The starting design is a nanobody directed at a DUF434 domain-containing protein from Thermococci. All structures and binding effects described here come from calculation rather than experiment.

Target sequence: MLIDAYRDLKYLLNRGYRKKYALEFVANHYRLTKGERYLLARCAFSDEWIDEVRRKLLRPEELGGRVLGIDGFNVLITLESLLEGRAILCEDGLVRDLKYQGRYRLNEGTERLIGDLARALAGLGVEKAVFFYGSAVPKSGEVKGLTEKALLREGVNSEVRLVKSPDFELKAFETVATADIGIISKVPHVFDLAAYVGRLAGWEAGDLFELLEKT

Starting nanobody sequence: QVQLVESGGSLVQPGGSLRLSCAASGRIFFLYTMGWFRQAPGKEREFVAAIDLGDGSTNYADSAKGRFTLSRDNTKNTVYLQMNSLKPDDTAVYYCAAQIGGFDSADPNDYSYWGQGTQVTVSS

The predicted pose of the binder on its target:
């Protein structure tokens, strides 16, 4: 059962077992589907990690005067998932998509989502917004251009960069907008920009435990 | 909390048509693929067709191509399987199923939610 698998996984994580191995054992025992395994991998965490993220997460009113590094495609794919009603609030308090192997793809709705981001950033009062888009993502130059245009329109002091590794660049920032656990572990402050924009738009994430109790 | 309810199964003559429907209810925000499988007596459950709930793209088993059409109505959270040119070999219990995430649409082991099934019988 999925809820039982979650409970066993949580117990093991809180005992210091590495998630990769604990999840493999639990998923095989309960014969979880690939989707169920992916859900737990993405959204279930040790209590220690949950506490770490809680200490790092900033409220919107705490962003004034800060330089914000933005994990561009990570934020866009999460925001798109919120619009579609397919994002989930994970155990560590961050909203994430559940798209297996999904990459953000430029589409008819991209300019709107970027507009929503720019308006939200203007309202937050950041000193500077620095977007990083991975250069290997198809049409990333077009996404950069759309982002620059929207930020200029809203009067947000900003820089938008195409880079080989957004992860590498973002680790140098004090405050980062991302849901990527590898980046979160390396920076002192995190802001869930996609979730904030979604709240302003009236888009809600689903709750993890509603899904876990599917029986 | 996710329920899938099939309907439309019936007795039909060879060459006839049927439309099956599957209504999804409950907390469905995490469903990325809905599909149809079928199982004849003494046989393994086999893939029939699946649809991506995001972009509407479809995938059909070879036995279904050209005869079956899968469509959806997002306003009712319902998918439809239109089955034409039915043959006795199509006789089976037809199951609606749904996936968390977008994994292999043809592998029944990747589907987390299943309906109760609806009987389709094609006989002369």
């Amino acid at each position: 059962m999925l809820i039982d698998a979650y409970r066993d996984l949580k117990y093991l994580l809180n005992r210091g077992y590495r998630k990769k191995y604990a999840l493999e054992f639990v998923a095989n025992h309960y014969r979880l589907t690939k989707g169920e395994r992916y859900l737990l991998a993405r959204c279930a965490f040790s209590d220690e990690w949950i506490d770490e993220v809680r200490r790092k997460l900033l409220r919107p009113e705490e962003l004034g005067g800060r330089v914000l590094g933005i994990d561009g495609f990570n934020v866009l794919i999460t925001l798109e998932s919120l619009l579609e009603g397919r994002a989930i609030l994970c155990e560590d308090g961050l909203v994430r998509d559940l798209k297996y192997q999904g990459r953000y793809r430029l589409n008819e709705g991209t300019e709107r989502l970027i507009g929503d981001l720019a308006r939200a950033l203007a309202g937050l009062g950041v000193e500077k917004a620095v977007f990083f888009y991975g250069s290997a993502v198809p049409k990333s130059g077009e996404v950069k251009g759309l982002t620059e245009k929207a930020l200029l329109r809203e009067g947000v002091n900003s820089e938008v960069r195409l880079v080989k590794s957004p992860d590498f660049e973002l680790k140098a920032f004090e405050t980062v907008a991302t849901a990527d656990i590898g980046i979160i572990s390396k920076v002192p402050h995190v802001f869930d920009l996609a979730a904030y924009v979604g709240r302003l738009a009236g888009w809600e994430a689903g709750d993890l435990f509603e899904l876990l109790e599917k029986t | 909390q996710v329920q899938l309810v099939e309907s439309g199964g019936s007795l039909v003559q060879p060459g006839g048509s049927l439309r099956l429907s599957c209504a999804a209810s409950g907390r469905i925000f995490f469903l990325y693929t809905m599909g149809w499988f079928r199982q004849a007596p003494g046989k393994e459950r086999e893939f029939v067709a699946a649809i991506d709930l995001g972009d509407g793209s479809t995938n059909y088993a070879d036995s279904a191509k050209g005869r079956f059409t899968l469509s959806r109505d997002n306003t009712k959270n319902t998918v439809y399987l239109q089955m034409n040119s039915l043959k006795p070999d199509d006789t089976a219990v037809y199951y609606c199923a749904a996936q968390i995430g977008g994994f292999d649409s043809a592998d029944p082991n990747d589907y987390s939610y299943w309906g109760q099934g609806t009987q389709v019988t094609v006989s002369s």

Residues are numbered sequentially along each chain, not by an antibody scheme, and all mutations are in the binder. Its CDR1 loop lies against the target's Arg86, Ile88, Leu98, Lys99 and Leu211, and CDR2 also reaches Arg86. CDR3 covers the target helix bearing Lys34, Gly35, Glu36 and Tyr38.

## Mutant 1: F29Y

Phe29 in CDR1 rests against the target's Ile88, Gly206 and Leu211. Replacing it with tyrosine is predicted to be helpful, and this mutant becomes the parent sequence. Tyr29 retains only the Gly206 contact, so the contacts do not explain the gain.

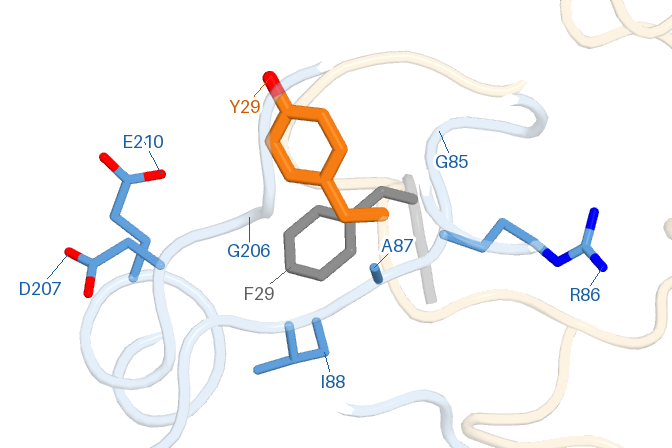
F29Y, with the old side chain in gray, the new one in orange, and target residues including Ile88 and Gly206 in blue. Here and below, any dashes link polar atoms that lie close in one sampled model; a bond that most other predictions lack is treated as absent in the text.

## Mutant 2: Y29N, Y32N, D55T

Tyr29 touches the target's Gly206, while Tyr32 lies against its Arg86, Leu98 and Lys99 and hydrogen-bonds to the backbone there. Asp55 in CDR2 forms a salt bridge with target Arg105. Changing all three is predicted to be harmful. Asn32 bonds to Arg86, but Asn29 and Thr55 only graze the surface. Lost aromatic packing and the lost charge pair may both contribute.

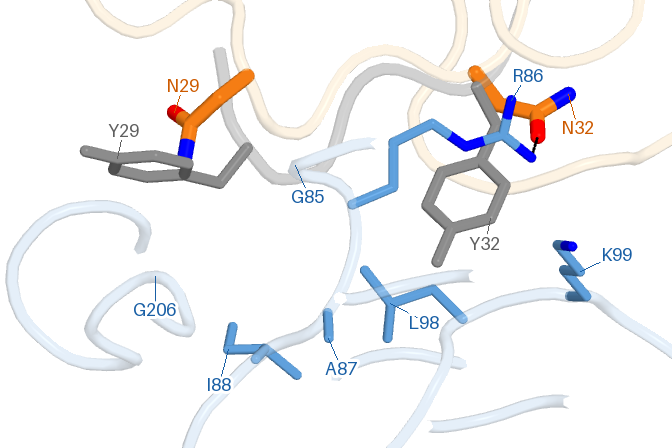
Y32N and Y29N beside the target's Arg86, Leu98, Lys99 and Gly206.

## Mutant 3: Y29G, L53W

This pair removes the Tyr29 ring from target Gly206 and enlarges Leu53, a CDR2 residue that brushes target Arg86. The predicted effect is harmful. Neither Gly29 nor Trp53 makes much contact, and the binder's Arg27 leaves target Glu210, suggesting that packing is surrendered for little return.

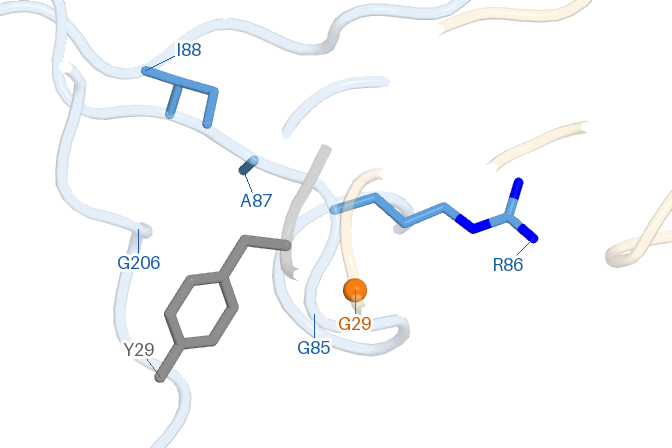
Y29G near the target's Gly85, Arg86 and Gly206.

## Mutant 4: F30G, L31I, G102D

In CDR1, Phe30 sits on the target's Ile88 and Leu211, and Leu31 skims its Arg86. Gly102 in CDR3 scarcely reaches target Leu98 and Tyr100. Together the mutations are predicted to be very helpful, and all three enter the parent sequence.

Gly30 and Ile31 now hydrogen-bond to Arg86 through their backbones, and Tyr32 trades its bond to the Arg86 backbone for one to target Ser81. Asp102 fits against the target's Lys99, Tyr100 and Gln101, bonding to the backbone of the latter two. Glycine's flexibility may let CDR1 approach more closely, and a carboxylate suits exposed backbone amides, but no single mutation can take the credit.

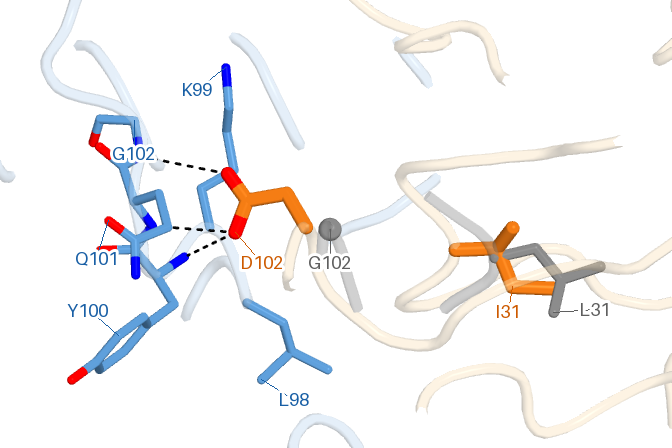
G102D and L31I, with the target loop from Leu98 to Gly102.

## Mutant 5: Y29W, I100L, Y113P

Tyr29 now contacts the target's Ile88, Ala205 and Gly206. In CDR3, Ile100 meets target Gly35 and Tyr113 meets target Thr215. The triple mutation is predicted to be very harmful. Leu100 adds contact with target Glu36, but Trp29 and Pro113 find no stable partner, the nanobody shifts, and CDR1 loses its bonds to Arg86 and Ser81. Tryptophan may be too bulky here, or proline may distort the base of CDR3.

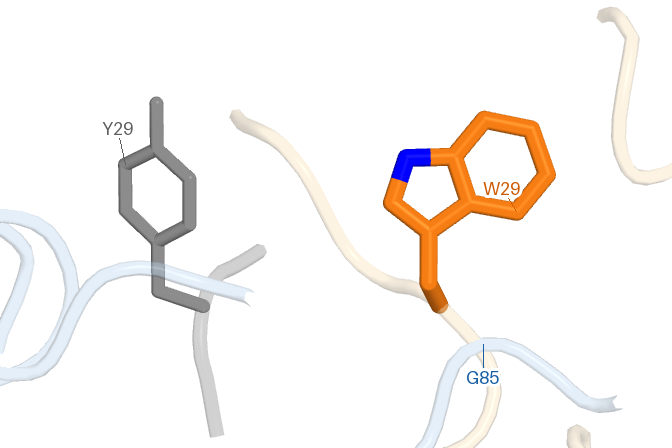
Y29W near the target's Gly85, with the old binder superimposed on the new pose.

## Mutant 6: D110Q

Asp110 in CDR3 lies against the target's Lys34 in a salt bridge. Glutamine in its place is predicted to be harmful. Gln110 still touches Lys34 and bonds to its backbone, so the missing negative charge is the likely cost.

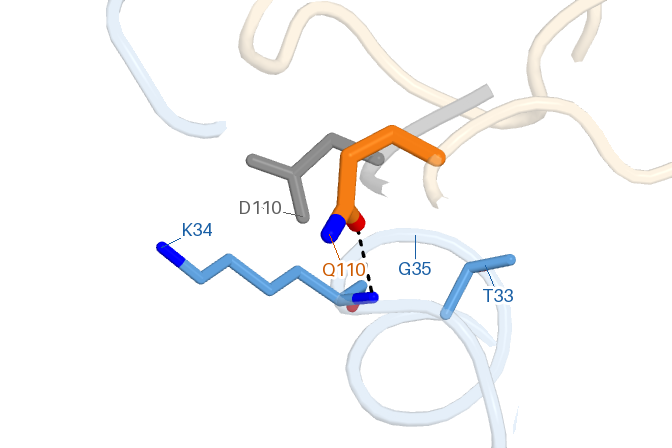
D110Q beside the target's Thr33, Lys34 and Gly35.

## Mutant 7: Y32T

Tyr32 nestles among the target's Arg86, Leu98 and Lys99, with hydrogen bonds to its Ser81 and the Leu98 backbone. Shortening it to threonine is predicted to be strongly harmful. Thr32 holds no lasting contact, probably because its hydroxyl lacks the reach and packing surface that the ring provides.

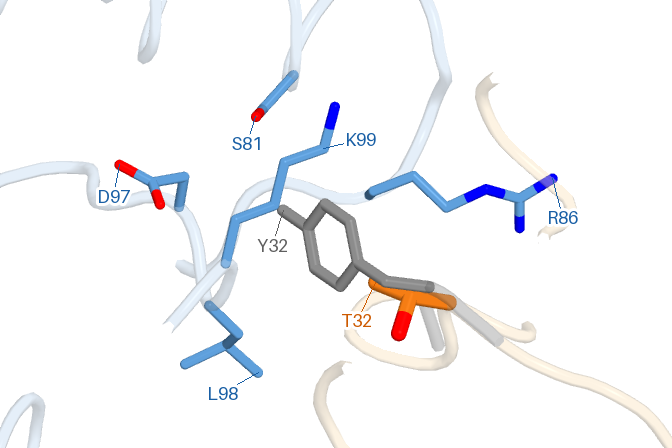
Y32T among the target's Ser81, Arg86, Leu98 and Lys99.

## Mutant 8: Y29F

Tyr29, resting on the target's Ile88, Ala205 and Gly206, reverts to phenylalanine. The reversion is predicted to be very harmful. Phe29 disengages, the bonds from Gly30 and Ile31 to target Arg86 disappear, and so does that from Tyr32 to target Ser81. Tyrosine seems to seat the whole loop better than phenylalanine, although no hydrogen bond from its hydroxyl appears to explain why.

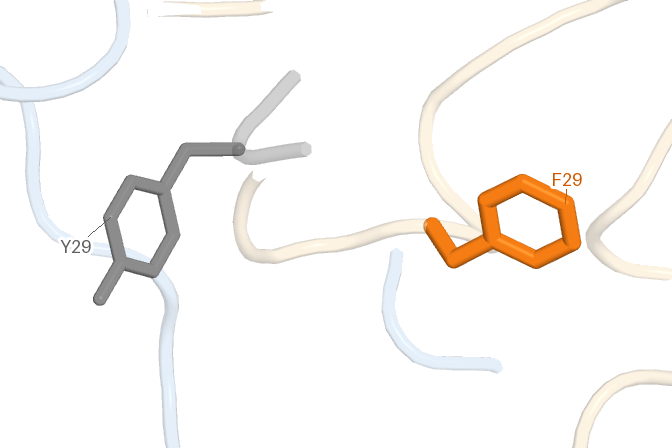
Y29F, with the old binder laid over the new pose and no target residue near enough to show.

## Mutant 9: I31V, D110T

Ile31 bonds through its backbone to target Arg86, and Asp110 pairs with target Lys34. Mutating both is predicted to be harmful. Val31 preserves the backbone bond, whereas Thr110 merely brushes target Thr33. As with D110Q, the broken salt bridge is the likeliest cause.

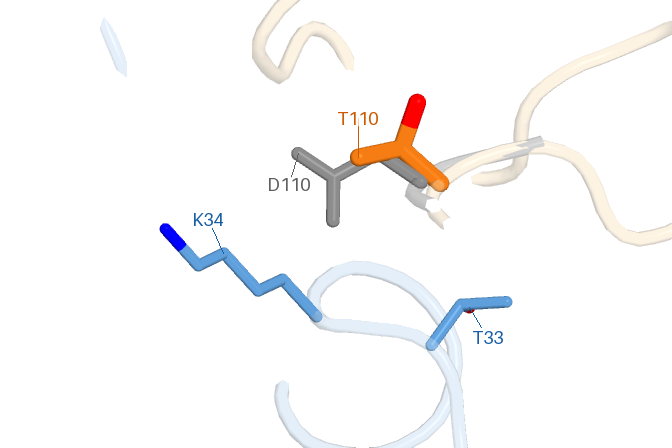
D110T beside the target's Thr33 and Lys34.

## Mutant 10: Y113Q

At the end of CDR3, Tyr113 leans on the target's terminal Thr215. A glutamine here is predicted to be harmful. Gln113 makes no persistent contact, and neighbouring Ser112 loses its hydrogen bond to target Glu36. The ring may both supply packing and steady this stretch of the binder.

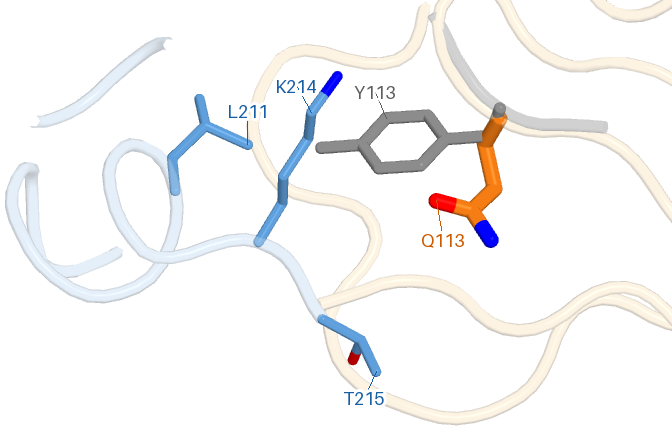
Y113Q near the target's Leu211, Lys214 and Thr215.

## Mutant 11: G54Q, I100L

Gly54 in CDR2 hardly reaches target Glu84, and Ile100 rests on target Gly35. This combination is predicted to be helpful, and both mutations join the parent sequence. Gln54 hydrogen-bonds to the target's Glu84 and Lys99, while Leu100 spreads across its Gly35, Glu36 and Leu98. The binder's Asp52 also gains a salt bridge to Lys99. An amide can donate to an acid and accept from a lysine, and leucine's branching may fit this surface better, so either mutation could account for the gain.

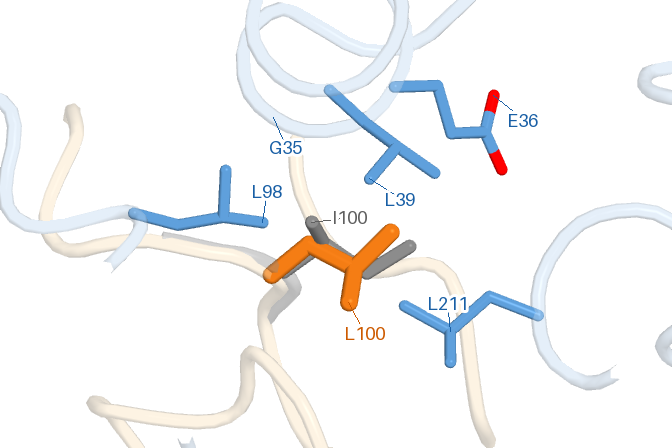
I100L among the target's Gly35, Glu36 and Leu98.

## Mutant 12: D52E, D102T, Y111F

Asp52 and Asp102 both form salt bridges with target Lys99, and Asp102 also engages target Tyr100 and Gln101. Tyr111 in CDR3 grazes target Thr33. The set is predicted to be harmless but brings no clear gain, so the parent sequence stands. Glu52 loses contact and Phe111 stays peripheral, while Thr102 still touches Lys99 and bonds to the Tyr100 backbone. These salt bridges appear dispensable, perhaps because that bond survives and Gln54 now also rests against Lys99.

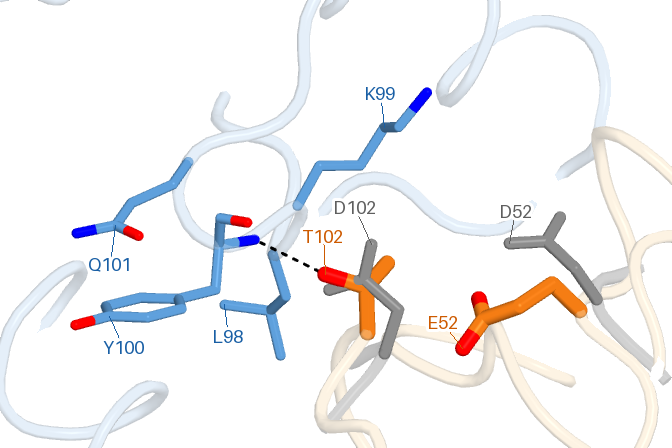
D102T and D52E beside the target's Lys99, Tyr100 and Gln101.

## Mutant 13: Y29F, Y32F

Both CDR1 tyrosines lose their hydroxyls. In the parent sequence, Tyr29 contacts the target's Gly85, Ala205, Gly206 and Leu211, and Tyr32 bonds to its Ser81 and Leu98. The change is predicted to be very harmful. Both phenylalanines make only glancing contact, the nanobody moves, and Gly30 releases target Arg86. Since Y29F was damaging alone, the cost of Y32F remains uncertain.

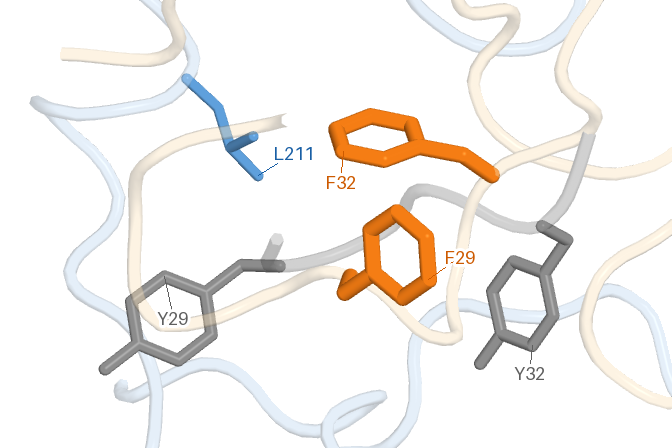
Y29F and Y32F near the target's Leu211, with the old binder superimposed on the new pose.

## Mutant 14: Y29F, D102T, F103Y

Tyr29 occupies the patch around target Gly206, Asp102 holds the target's Lys99 to Gln101, and Phe103 in CDR3 lies among its Lys34, Gly35, Tyr38 and Tyr100. A strongly harmful effect is predicted. The binder changes position, Phe29 only skims target Gly85, Thr102 detaches, and Tyr103 keeps just Lys34 and Gly35. Y29F may be sufficient to explain this, so F103Y cannot be judged separately.

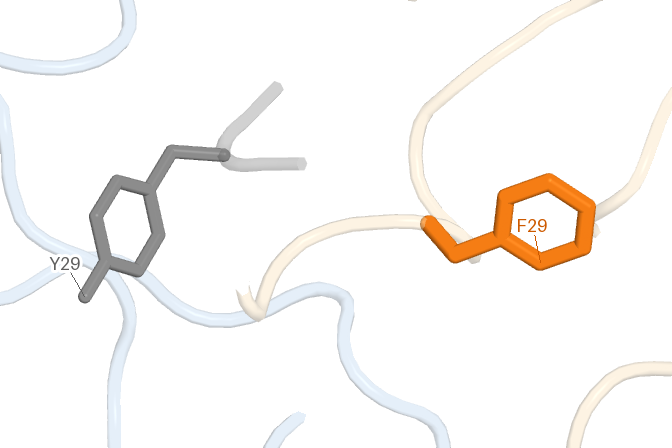
Y29F, with the old binder overlaid on the new pose and no target residue within drawing range.

## Mutant 15: Y29F, L53W

Here the change at Tyr29, on the patch around target Gly206, accompanies one at Leu53, which now presses against target Arg86. The pair is predicted to be very harmful. Phe29 keeps the target's Gly206 and Leu211 but not its Gly85 or Ala205. Trp53 finds no steady partner, and the binder's Ile28 and Ile31 lose their hold on Arg86. Both mutations may loosen the fit around that arginine.

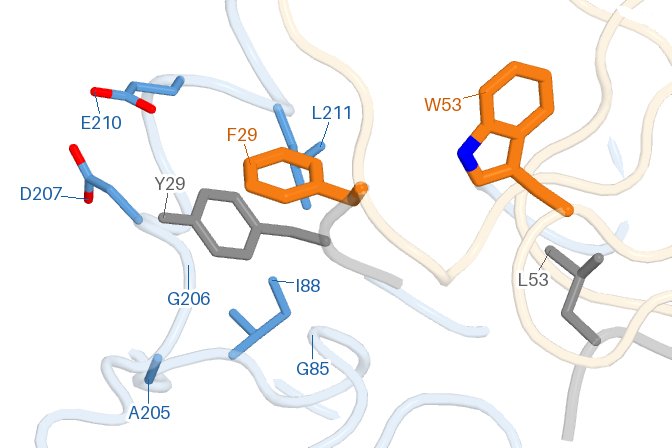
Y29F and L53W, with the target's Gly85, Ala205, Gly206 and Leu211.

## Mutant 16: R27Y, Y113L

Arg27 in CDR1 lightly touches target Glu210, and Tyr113 now lies along target Lys214. Replacing the two is predicted to be highly harmful. Tyr27 remains marginal, Leu113 makes no stable contact, and the binder's Gln1 and Tyr29 leave target Leu211. The lost packing at position 113 recalls Y113Q, though removing a positive charge near Glu210 may add to the penalty.

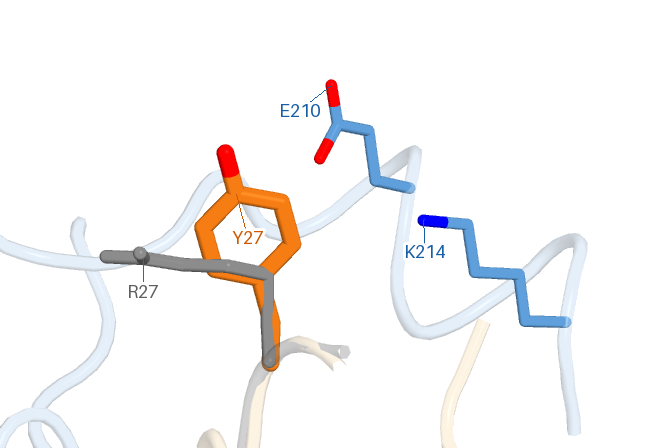
R27Y near the target's Glu210 and Lys214.

## Mutant 17: L53F, Y113H

Leu53 rests on target Arg86 and Tyr113 on target Lys214. These mutations are predicted to be very harmful. Both contacts survive, and His113 even adds a hydrogen bond to Lys214, but Ser112 loses its bonds to the target's Thr33 and Glu36. The cost may therefore be indirect, and it cannot be assigned to either mutation alone.

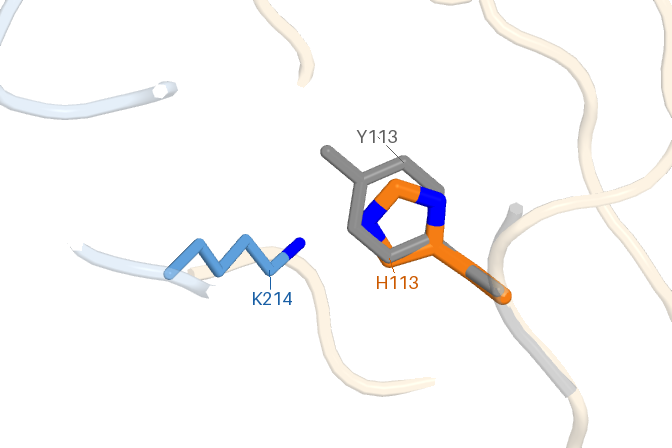
Y113H beside the target's Lys214.

## Mutant 18: Y29L, N109G

Tyr29 covers the target's Gly85, Ala205, Gly206 and Leu211, while Asn109 in CDR3 only just reaches its Thr33. The exchange is predicted to be harmless, with no clear advantage, and the parent sequence is retained. Leu29 settles against the target's Gly206, Glu210 and Leu211, the binder's Arg27 gains a salt bridge to Glu210, and Gly109 stays marginal. Different packing and a new charge pair may compensate for the tyrosine, whose hydroxyl is apparently not essential.

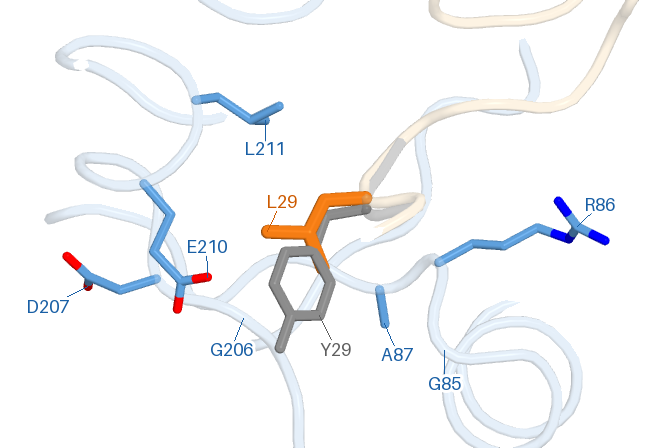
Y29L among the target's Gly206, Glu210 and Leu211.

## The resulting design

The best design is mutant 11, which carries F29Y, F30G, L31I, G54Q, I100L and G102D. It is predicted to be a large improvement on the start, and its interface is modelled with confidence.

Final sequence: QVQLVESGGSLVQPGGSLRLSCAASGRIYGIYTMGWFRQAPGKEREFVAAIDLQDGSTNYADSAKGRFTLSRDNTKNTVYLQMNSLKPDDTAVYYCAAQLGDFDSADPNDYSYWGQGTQVTVSS

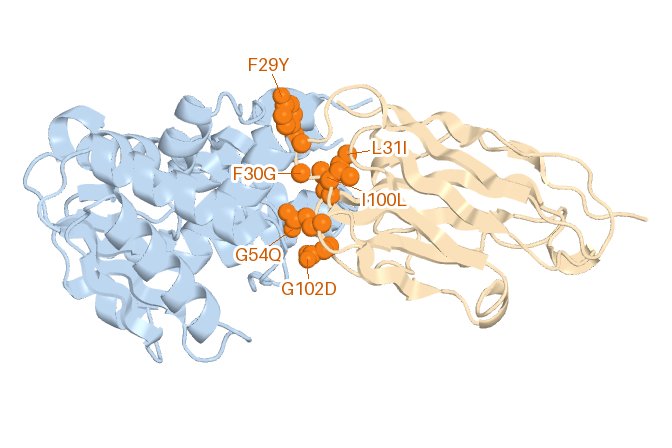
The whole final complex, with the target in pale blue, the binder in pale orange and the side chains that differ from the start as orange spheres.

The predictions favor a binder whose CDR1 backbone bonds to the target's Arg86, as it does with Gly30 and Ile31, and whose Tyr32 reaches target Ser81 and Leu98. Position 29 suits tyrosine, with leucine tolerated alongside N109G. In CDR2, they favor Leu53 against the arginine and Gln54 between target Glu84 and Lys99, although Gln54 was tested only together with Leu100.

In CDR3, the favored arrangement places hydrophobic Leu100 and Phe103 on the helix around target Gly35, and a small polar residue at 102, aspartate or possibly threonine, on the backbone of target Tyr100. It also keeps a negative charge at 110 for target Lys34, Ser112 bonded to target Thr33 and Glu36, and Tyr113 against the target's C-terminal end.

The clearest changes to avoid are phenylalanine at 29, a short side chain at 32, a neutral residue at 110 and loss of tyrosine at 113. Tryptophan, glycine or asparagine at 29 and aromatic residues at 53 also look unfavorable, though each appears only in combination with other mutations.